# Interface mutations in a minibinder for a Bradyrhizobium chemotaxis protein

A long helical surface that mixes aliphatic and aromatic side chains with amides and charged groups poses a chemical problem: a partner must cover the nonpolar parts without stranding the polar ones away from water. Such a site, on a methyl-accepting chemotaxis protein from Bradyrhizobium, was the target of an 87-residue minibinder. All structures and binding effects described here were predicted by a model, and none was measured experimentally.

Target sequence, possibly a single domain: MGPQVEKSANMAYEAVRKVELSDERMASLAMAADRVDNVVELIVAITRQINLLALNATIEAARAGEFGKGFAIVTQEVKALATQTAQATVEIRPGSNK

Starting binder sequence: PSRTVRVSLEAVRFTRRAIDRAARVAPDSAEEVAALRARWERIAARQDAVAESGEDDDEEAMRIFFELLGIVREILKILERELRRMQ

Folding the sequences together gives this model.
Amino acid sequence: MGPQVEKSANMAYEAVRKVELSDERMASLAMAADRVDNVVELIVAITRQINLLALNATIEAARAGEFGKGFAIVTQEVKALATQTAQATVEIRPGSNK
Amino acid sequence: PSRTVRVSLEAVRFTRRAIDRAARVAPDSAEEVAALRARWERIAARQDAVAESGEDDDEEAMRIFFELLGIVREILKILERELRRMQ
């Protein structure tokens, strides 16, 4: 009688403990996913703005001669890095690619 | 102002916003972001001087734009590193 009641209480304690740990793990995953979203949003915003600035810069490069060549090269390198970084976000969050 | 000066001004404003957001999303890189902010402040002062002169100094505006793109490149490196840490 007493041993069976104690065994059932211990099993109930462990079940509650496992639910609490599962809840903590789910909250931690949600926080991590939110951090990834914030980083991805910033990368996307930077990439969009670089493309707009690069368009304007390319127009000015055609008018500015030698300045424009260096400008276009650096802009292309930053755009390539932004693309490479965005590809890395696909590996972390499949389905976030555009 | 010339289109070139406007492009450098847009880049100054955008880079400031990107630095501020990077500080929020990458707190473990706070020292690197602070160094980028210090670089940005010197560049922003040069942009202000271009605006105050009343002259369209396209050469200086282009140099400013180059240096801002260097900062943006470093921000993207910081963000990529943060993504890798979260895997």

The binder met the target through its first and third helices. Each variant was made from and compared with the reference, the best design at that point.

(1) E59D/L69V was predicted to be tolerated, and the starting design remained the reference. Both mutations shortened side chains on binder helix 3. Glu59 had rested against target Phe67, which aspartate hardly reached. Val69 kept target Val74 and exchanged Thr75 for Val78, so the smaller residue apparently still found adequate nonpolar contact.

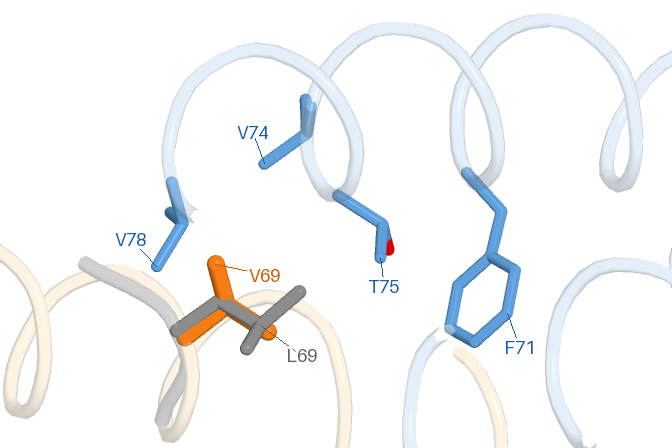
Binder L69V, with the old side chain gray, the new one orange, and target Phe71, Val74, Thr75 and Val78 blue. In every panel, a dashed line is a polar contact in that particular model; some don't hold up in repeat predictions, and the text doesn't count them.

(2) F14R/M62F was predicted to be severely damaging. Binder Phe14, on helix 1, had covered target Ile46 and Gln49, while Met62, on helix 3, lay against target Phe67 and Phe71. The variant could not be placed reliably on the target. A charge beside Ile46 or a rigid ring replacing flexible methionine could each have contributed.

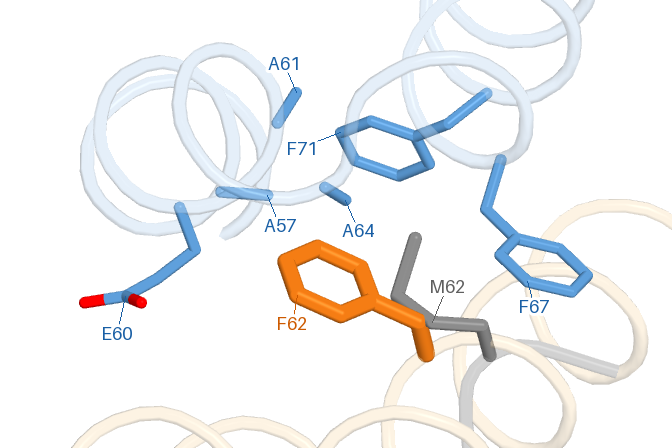
Binder M62F with target Ala57, Glu60, Phe67 and Phe71.

(3) R3H/L83Q was predicted to be harmful. Binder Arg3 had formed a salt bridge with target Glu60, and Leu83, at the opposite end of the interface, had sat among target Val39, Thr89 and Ile92. No dependable bound arrangement emerged, so a lost ion pair and an amide in nonpolar surroundings were only possible explanations.

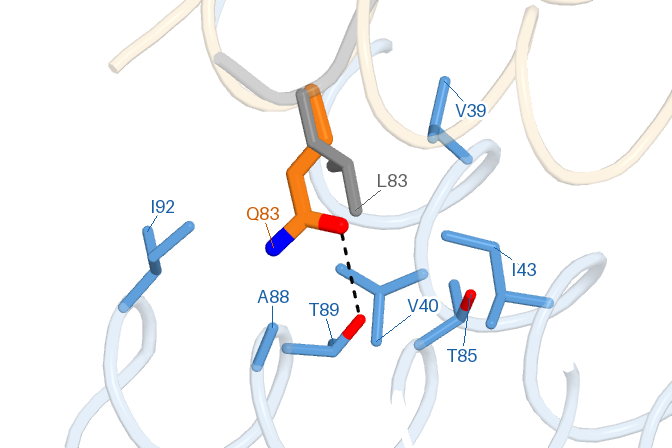
Binder L83Q with target Val39, Thr89 and Ile92.

(4) T4P/F65Q was predicted to be advantageous and became the reference. On binder helix 3, Gln65 preserved the phenylalanine's contacts with target Leu53 and Phe71 and added a hydrogen bond to Asn56. Binder Pro4 leaned on target Glu60, to which threonine had hydrogen-bonded. Elsewhere, binder Phe14 gained target Ala45 and binder Arg63 gained target Phe67, although other contacts lapsed. Glutamine plausibly suited this partly polar patch, but the pair did not separate the mutations.

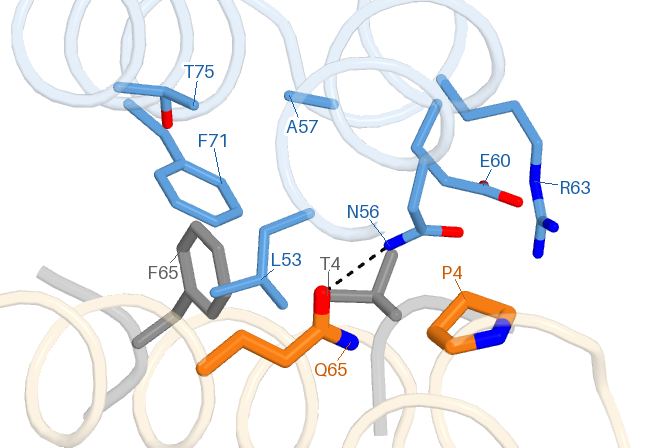
Binder F65Q and T4P with target Leu53, Asn56, Glu60 and Phe71.

(5) For R21L/L76A, the predicted effect was very harmful. Binder Arg21, on helix 1, had lain along target Leu42, and Leu76, on helix 3, had reached target Ile46, Leu81 and Ala82. Alanine may have left a hydrophobic cavity, but the modelled complex was too uncertain to assign blame.

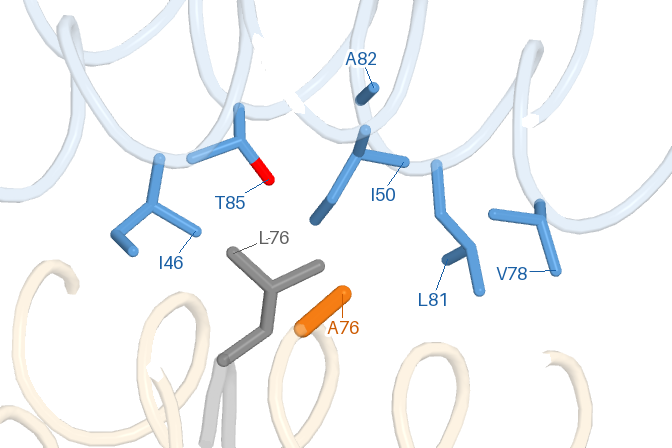
Binder L76A with target Ile46, Leu81 and Ala82.

(6) L69M/L79M, both on helix 3, was predicted to be damaging. Binder Met69 kept target Thr75 and Val78 and reached Leu53, but gave up Phe71 and Val74. Binder Met79 retained the leucine's partners, target Val39, Leu42 and Ile43. Branched side chains may have fitted one or both positions more snugly than the longer, more mobile methionine.

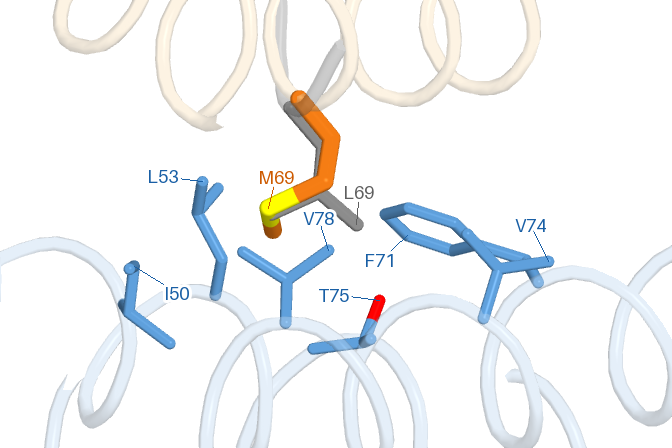
Binder L69M with target Leu53, Phe71, Val74, Thr75 and Val78.

(7) R84Y was predicted to be harmless and was not carried forward. Neither arginine nor tyrosine at this helix 3 position engaged the target consistently. A close approach of like charges, binder Arg85 and target Arg35, disappeared without evident benefit.

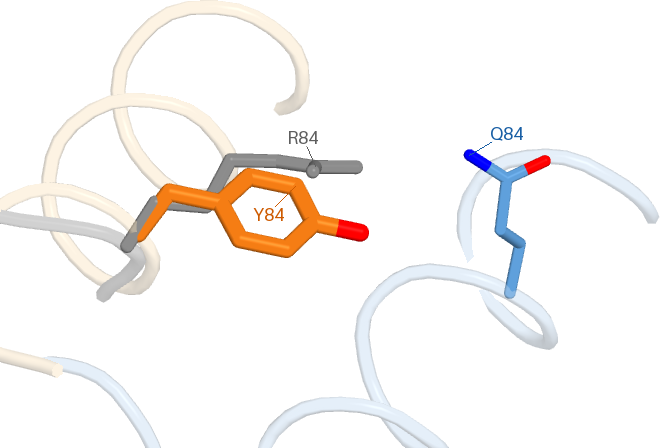
Binder R84Y with target Gln84.

(8) R63V/L83Y was predicted to be harmful. Binder Val63 still touched target Phe67, as arginine had. Binder Tyr83 kept target Thr89 and Ile92 but shifted from Val39 to Val36 and Val40. The larger ring may have fitted the leucine's niche poorly, although a cost at position 63 could not be excluded.

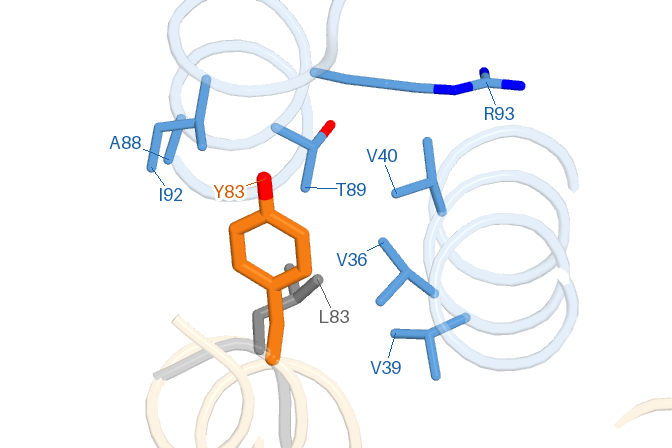
Binder L83Y with target Val36, Val39, Val40, Thr89 and Ile92.

(9) V25L/E80G was predicted to be helpful and became the reference. On binder helix 1, Leu25 kept target Asn38 and Val39, extended to Leu42 and made a backbone hydrogen bond with Arg35. Nearby, binder Arg21 gained a salt bridge to target Glu41. On helix 3, Gly80 lost the glutamate's hydrogen bond to target Gln84 and only grazed Thr85. Leucine's longer reach offered a plausible explanation, though neither mutation was tested alone.

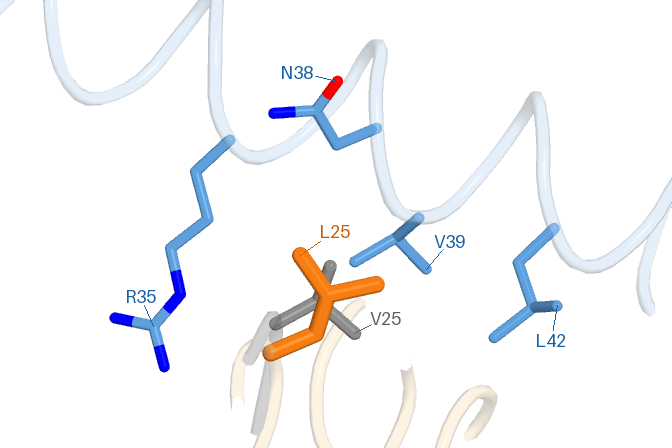
Binder V25L with target Arg35, Asn38, Val39 and Leu42.

(10) M62A/L83Y was predicted to be highly damaging. Binder Met62 had spanned target Glu60, Phe67 and Phe71, and Leu83 had met target Val39, Thr89 and Ile92. The variant had no trustworthy placement. Its deficit exceeded that of variant 8, which also carried Tyr83, suggesting that truncating the methionine added a cost.

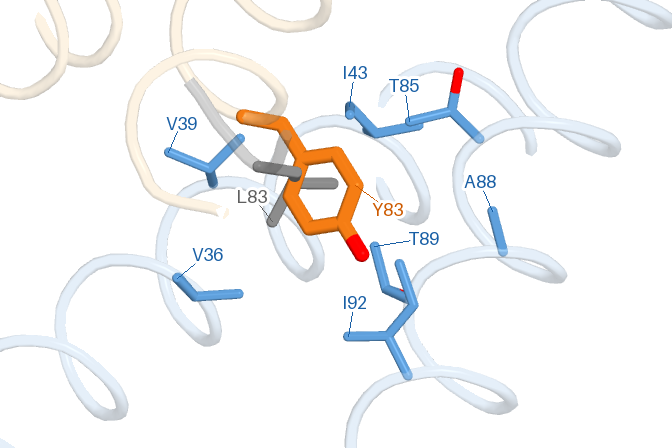
Binder L83Y with target Val36, Val39, Ile43, Thr89 and Ile92.

(11) V72F was predicted to be advantageous and was carried into the reference. In the middle of binder helix 3, valine had contacted target Ile50, whereas phenylalanine also covered Ile46 and Gln49. Neighbouring contacts adjusted: target Phe67 passed from binder Met62 to Phe66, and binder Leu69 lost target Val78. The gain belonged to this single mutation, probably because the ring buried surface that valine could not reach.

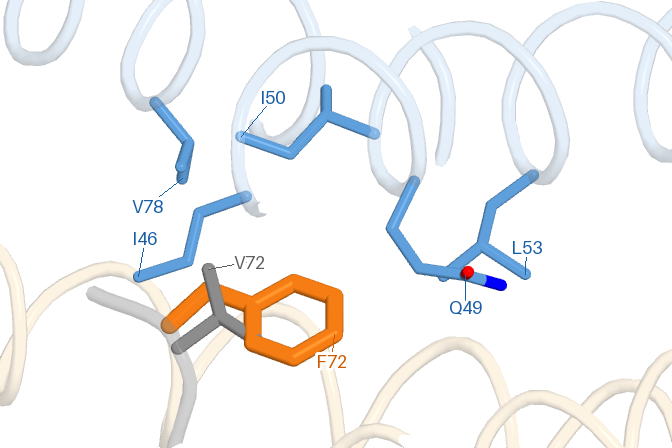
Binder V72F with target Ile46, Gln49 and Ile50.

(12) R3P/F66G was predicted to be damaging. Binder Arg3 had rested on target Asn56 and Ile59, but proline only brushed Asn56. Binder Phe66 had engaged target Phe67, Phe71 and Val74, while glycine kept just a marginal contact with Phe71. Lost aromatic packing or a less stable helix 3 could explain the result, with the proline's share unresolved.

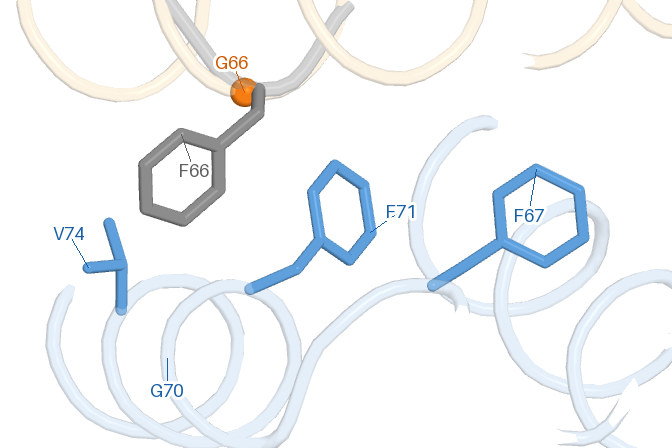
Binder F66G with target Phe67, Gly70, Phe71 and Val74.

(13) The prediction for R63D/L83Y was harmful. Binder Asp63 nearly lost the arginine's contact with target Phe67, and Tyr83 again traded target Val39 for Val36 and Val40. Binder Phe66 and Leu69 also parted from target Phe67 and Val74, respectively. The recurring decline with Tyr83 suggested a poor fit, although it always came with another mutation.

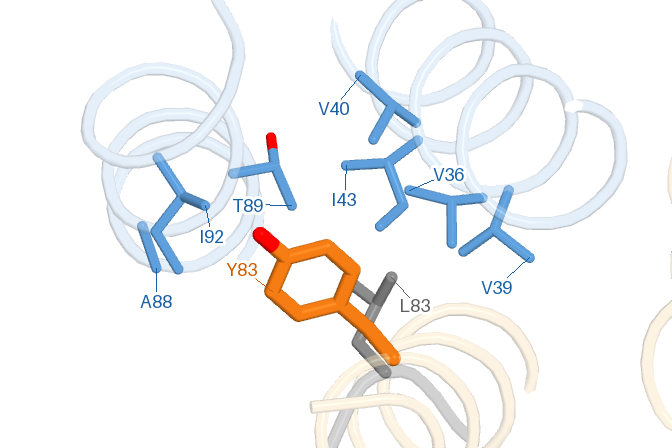
Binder L83Y with target Val36, Val39, Val40 and Ile92.

(14) L76M/Q87M was predicted to be harmful. Like leucine, binder Met76 contacted target Ile43, Ile46, Leu81 and Ala82, and the binder's terminal residue stayed on target Ile92. With the same partners at both positions and only scattered changes elsewhere, the contacts did not explain the decline.

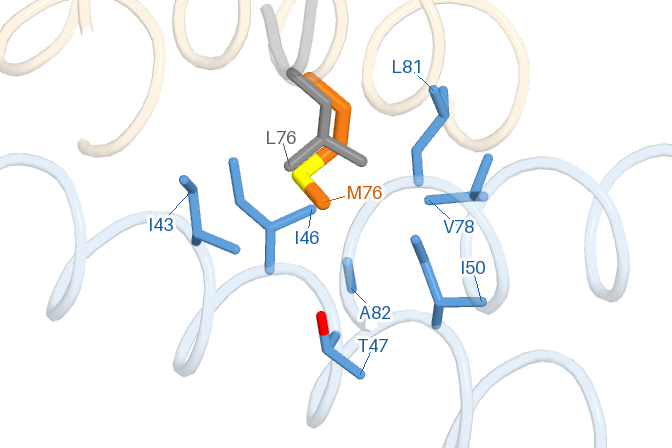
Binder L76M with target Ile43, Ile46, Leu81 and Ala82.

(15) R3L/Q87M was predicted to be tolerated, leaving the reference unchanged. Binder Leu3 only skimmed the arginine's partners, target Asn56 and Ile59, while Met87 kept target Ile92. By inference, L76M was the likelier liability in variant 14, and the weakened contacts at position 3 were unlikely to account for variant 12.

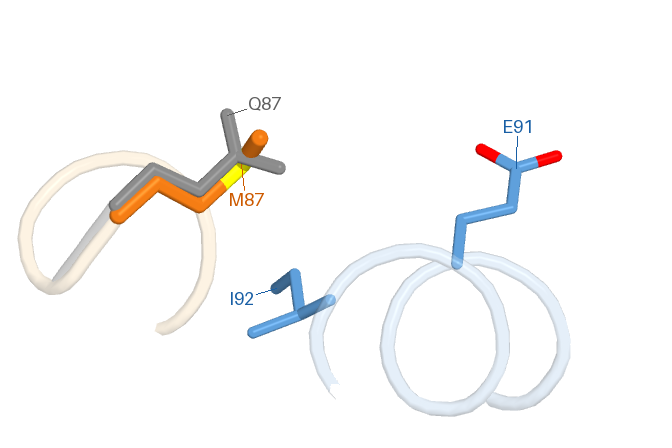
Binder Q87M with target Glu91 and Ile92.

(16) A11Y/F66S was predicted to be damaging. On binder helix 1, Ala11 had scarcely reached target Gln49 and Leu53, whereas tyrosine pressed against both and hydrogen-bonded to their backbone. Binder Ser66 retained target Phe71 but lost Phe67 and Val74. As in variant 12, removing the Phe66 ring accompanied a decline, though the tyrosine could have carried its own cost.

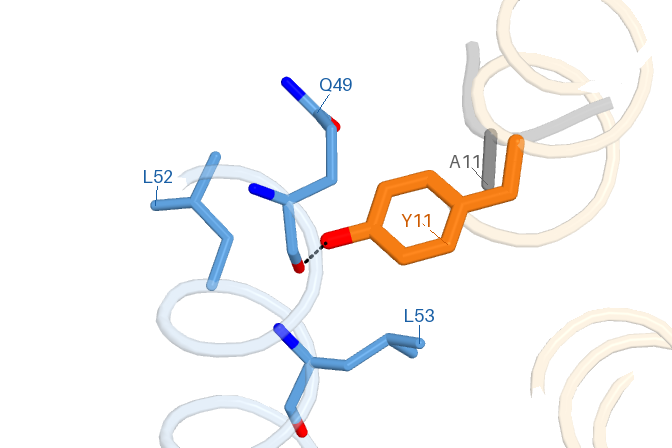
Binder A11Y with target Gln49, Leu52 and Leu53.

(17) P4S/A30P was predicted to be harmless and was not retained. Binder Ser4 replaced the proline's contact with target Glu60 by a hydrogen bond to Asn56, apparently an even exchange. Binder position 30, on helix 2, had no persistent contact with the target before or after.

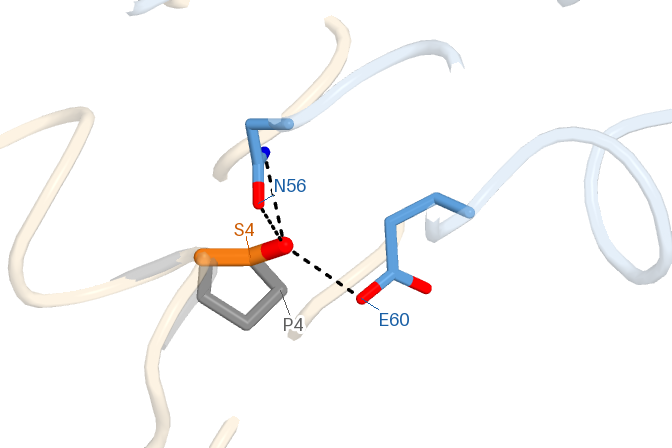
Binder P4S with target Asn56 and Glu60.

(18) P4T/A38R was predicted to be tolerated, and the reference stood. The restored binder Thr4 hydrogen-bonded to target Asn56 and Glu60, while binder position 38, on helix 2, remained outside the interface. Because proline appeared dispensable, F65Q was the more probable source of the gain in variant 4.

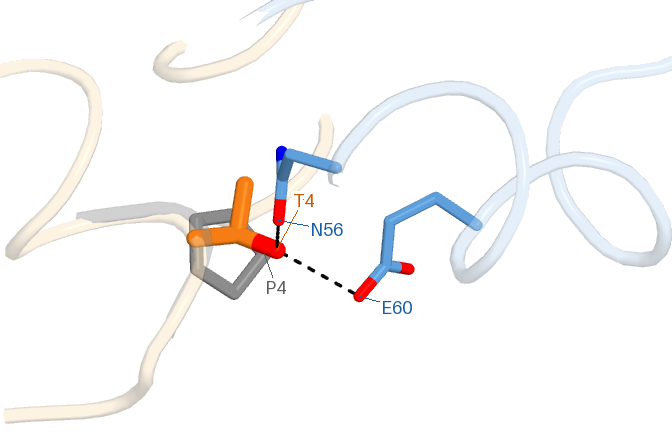
Binder P4T with target Asn56 and Glu60.

(19) L79V/M86L was predicted to be harmless but did not displace the reference. Binder Val79 kept target Val39 and Ile43 while losing Leu42, and Leu86 preserved the methionine's contacts with target Arg35 and Val36. Binder Leu83 gained target Val36, which may have offset the shorter side chain at position 79.

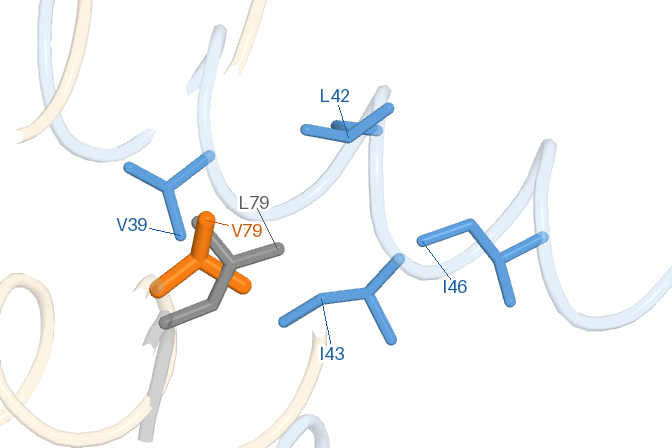
Binder L79V with target Val39, Leu42, Ile43 and Ile46.

The best design overall was variant 11, which carried T4P/V25L/F65Q/V72F/E80G and was predicted to be a large improvement on the start.

Final binder sequence: PSRPVRVSLEAVRFTRRAIDRAARLAPDSAEEVAALRARWERIAARQDAVAESGEDDDEEAMRIQFELLGIFREILKILGRELRRMQ

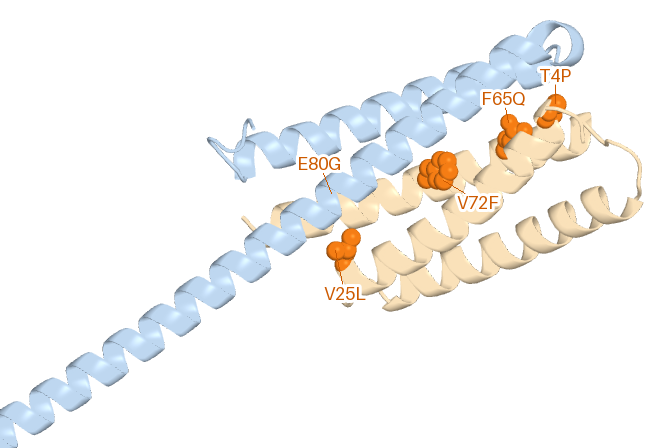
The final complex, with the target pale blue, the binder pale orange and the side chains that differ from the start as orange spheres.

The predictions favored a continuous hydrophobic face on binder helix 3, with size matched to each position. The clearest evidence was for an aromatic ring at 72, over target Ile46, Gln49 and Ile50. Paired mutations suggested keeping leucine at 76 and 83, methionine at 62 and phenylalanine at 66, the last two beside target Phe71. Binder positions 69 and 79 accepted either leucine or valine. Within this face, glutamine was apparently preferred at 65, where it could both pack and hydrogen-bond to target Asn56.

On binder helix 1, the favored design placed Phe14 over target Ile46, Arg21 beside target Glu41 and Leu25 against target Asn38 and Val39. Binder positions 4, 30, 38, 84, 86 and 87 accepted the replacements tried. Subject to the ambiguity of paired mutations, the predictions argued against small residues at binder positions 62, 66 and 76, tyrosine or glutamine at 83, methionine at 76 or at 69 and 79 together, and the combination of arginine at 14 with phenylalanine at 62.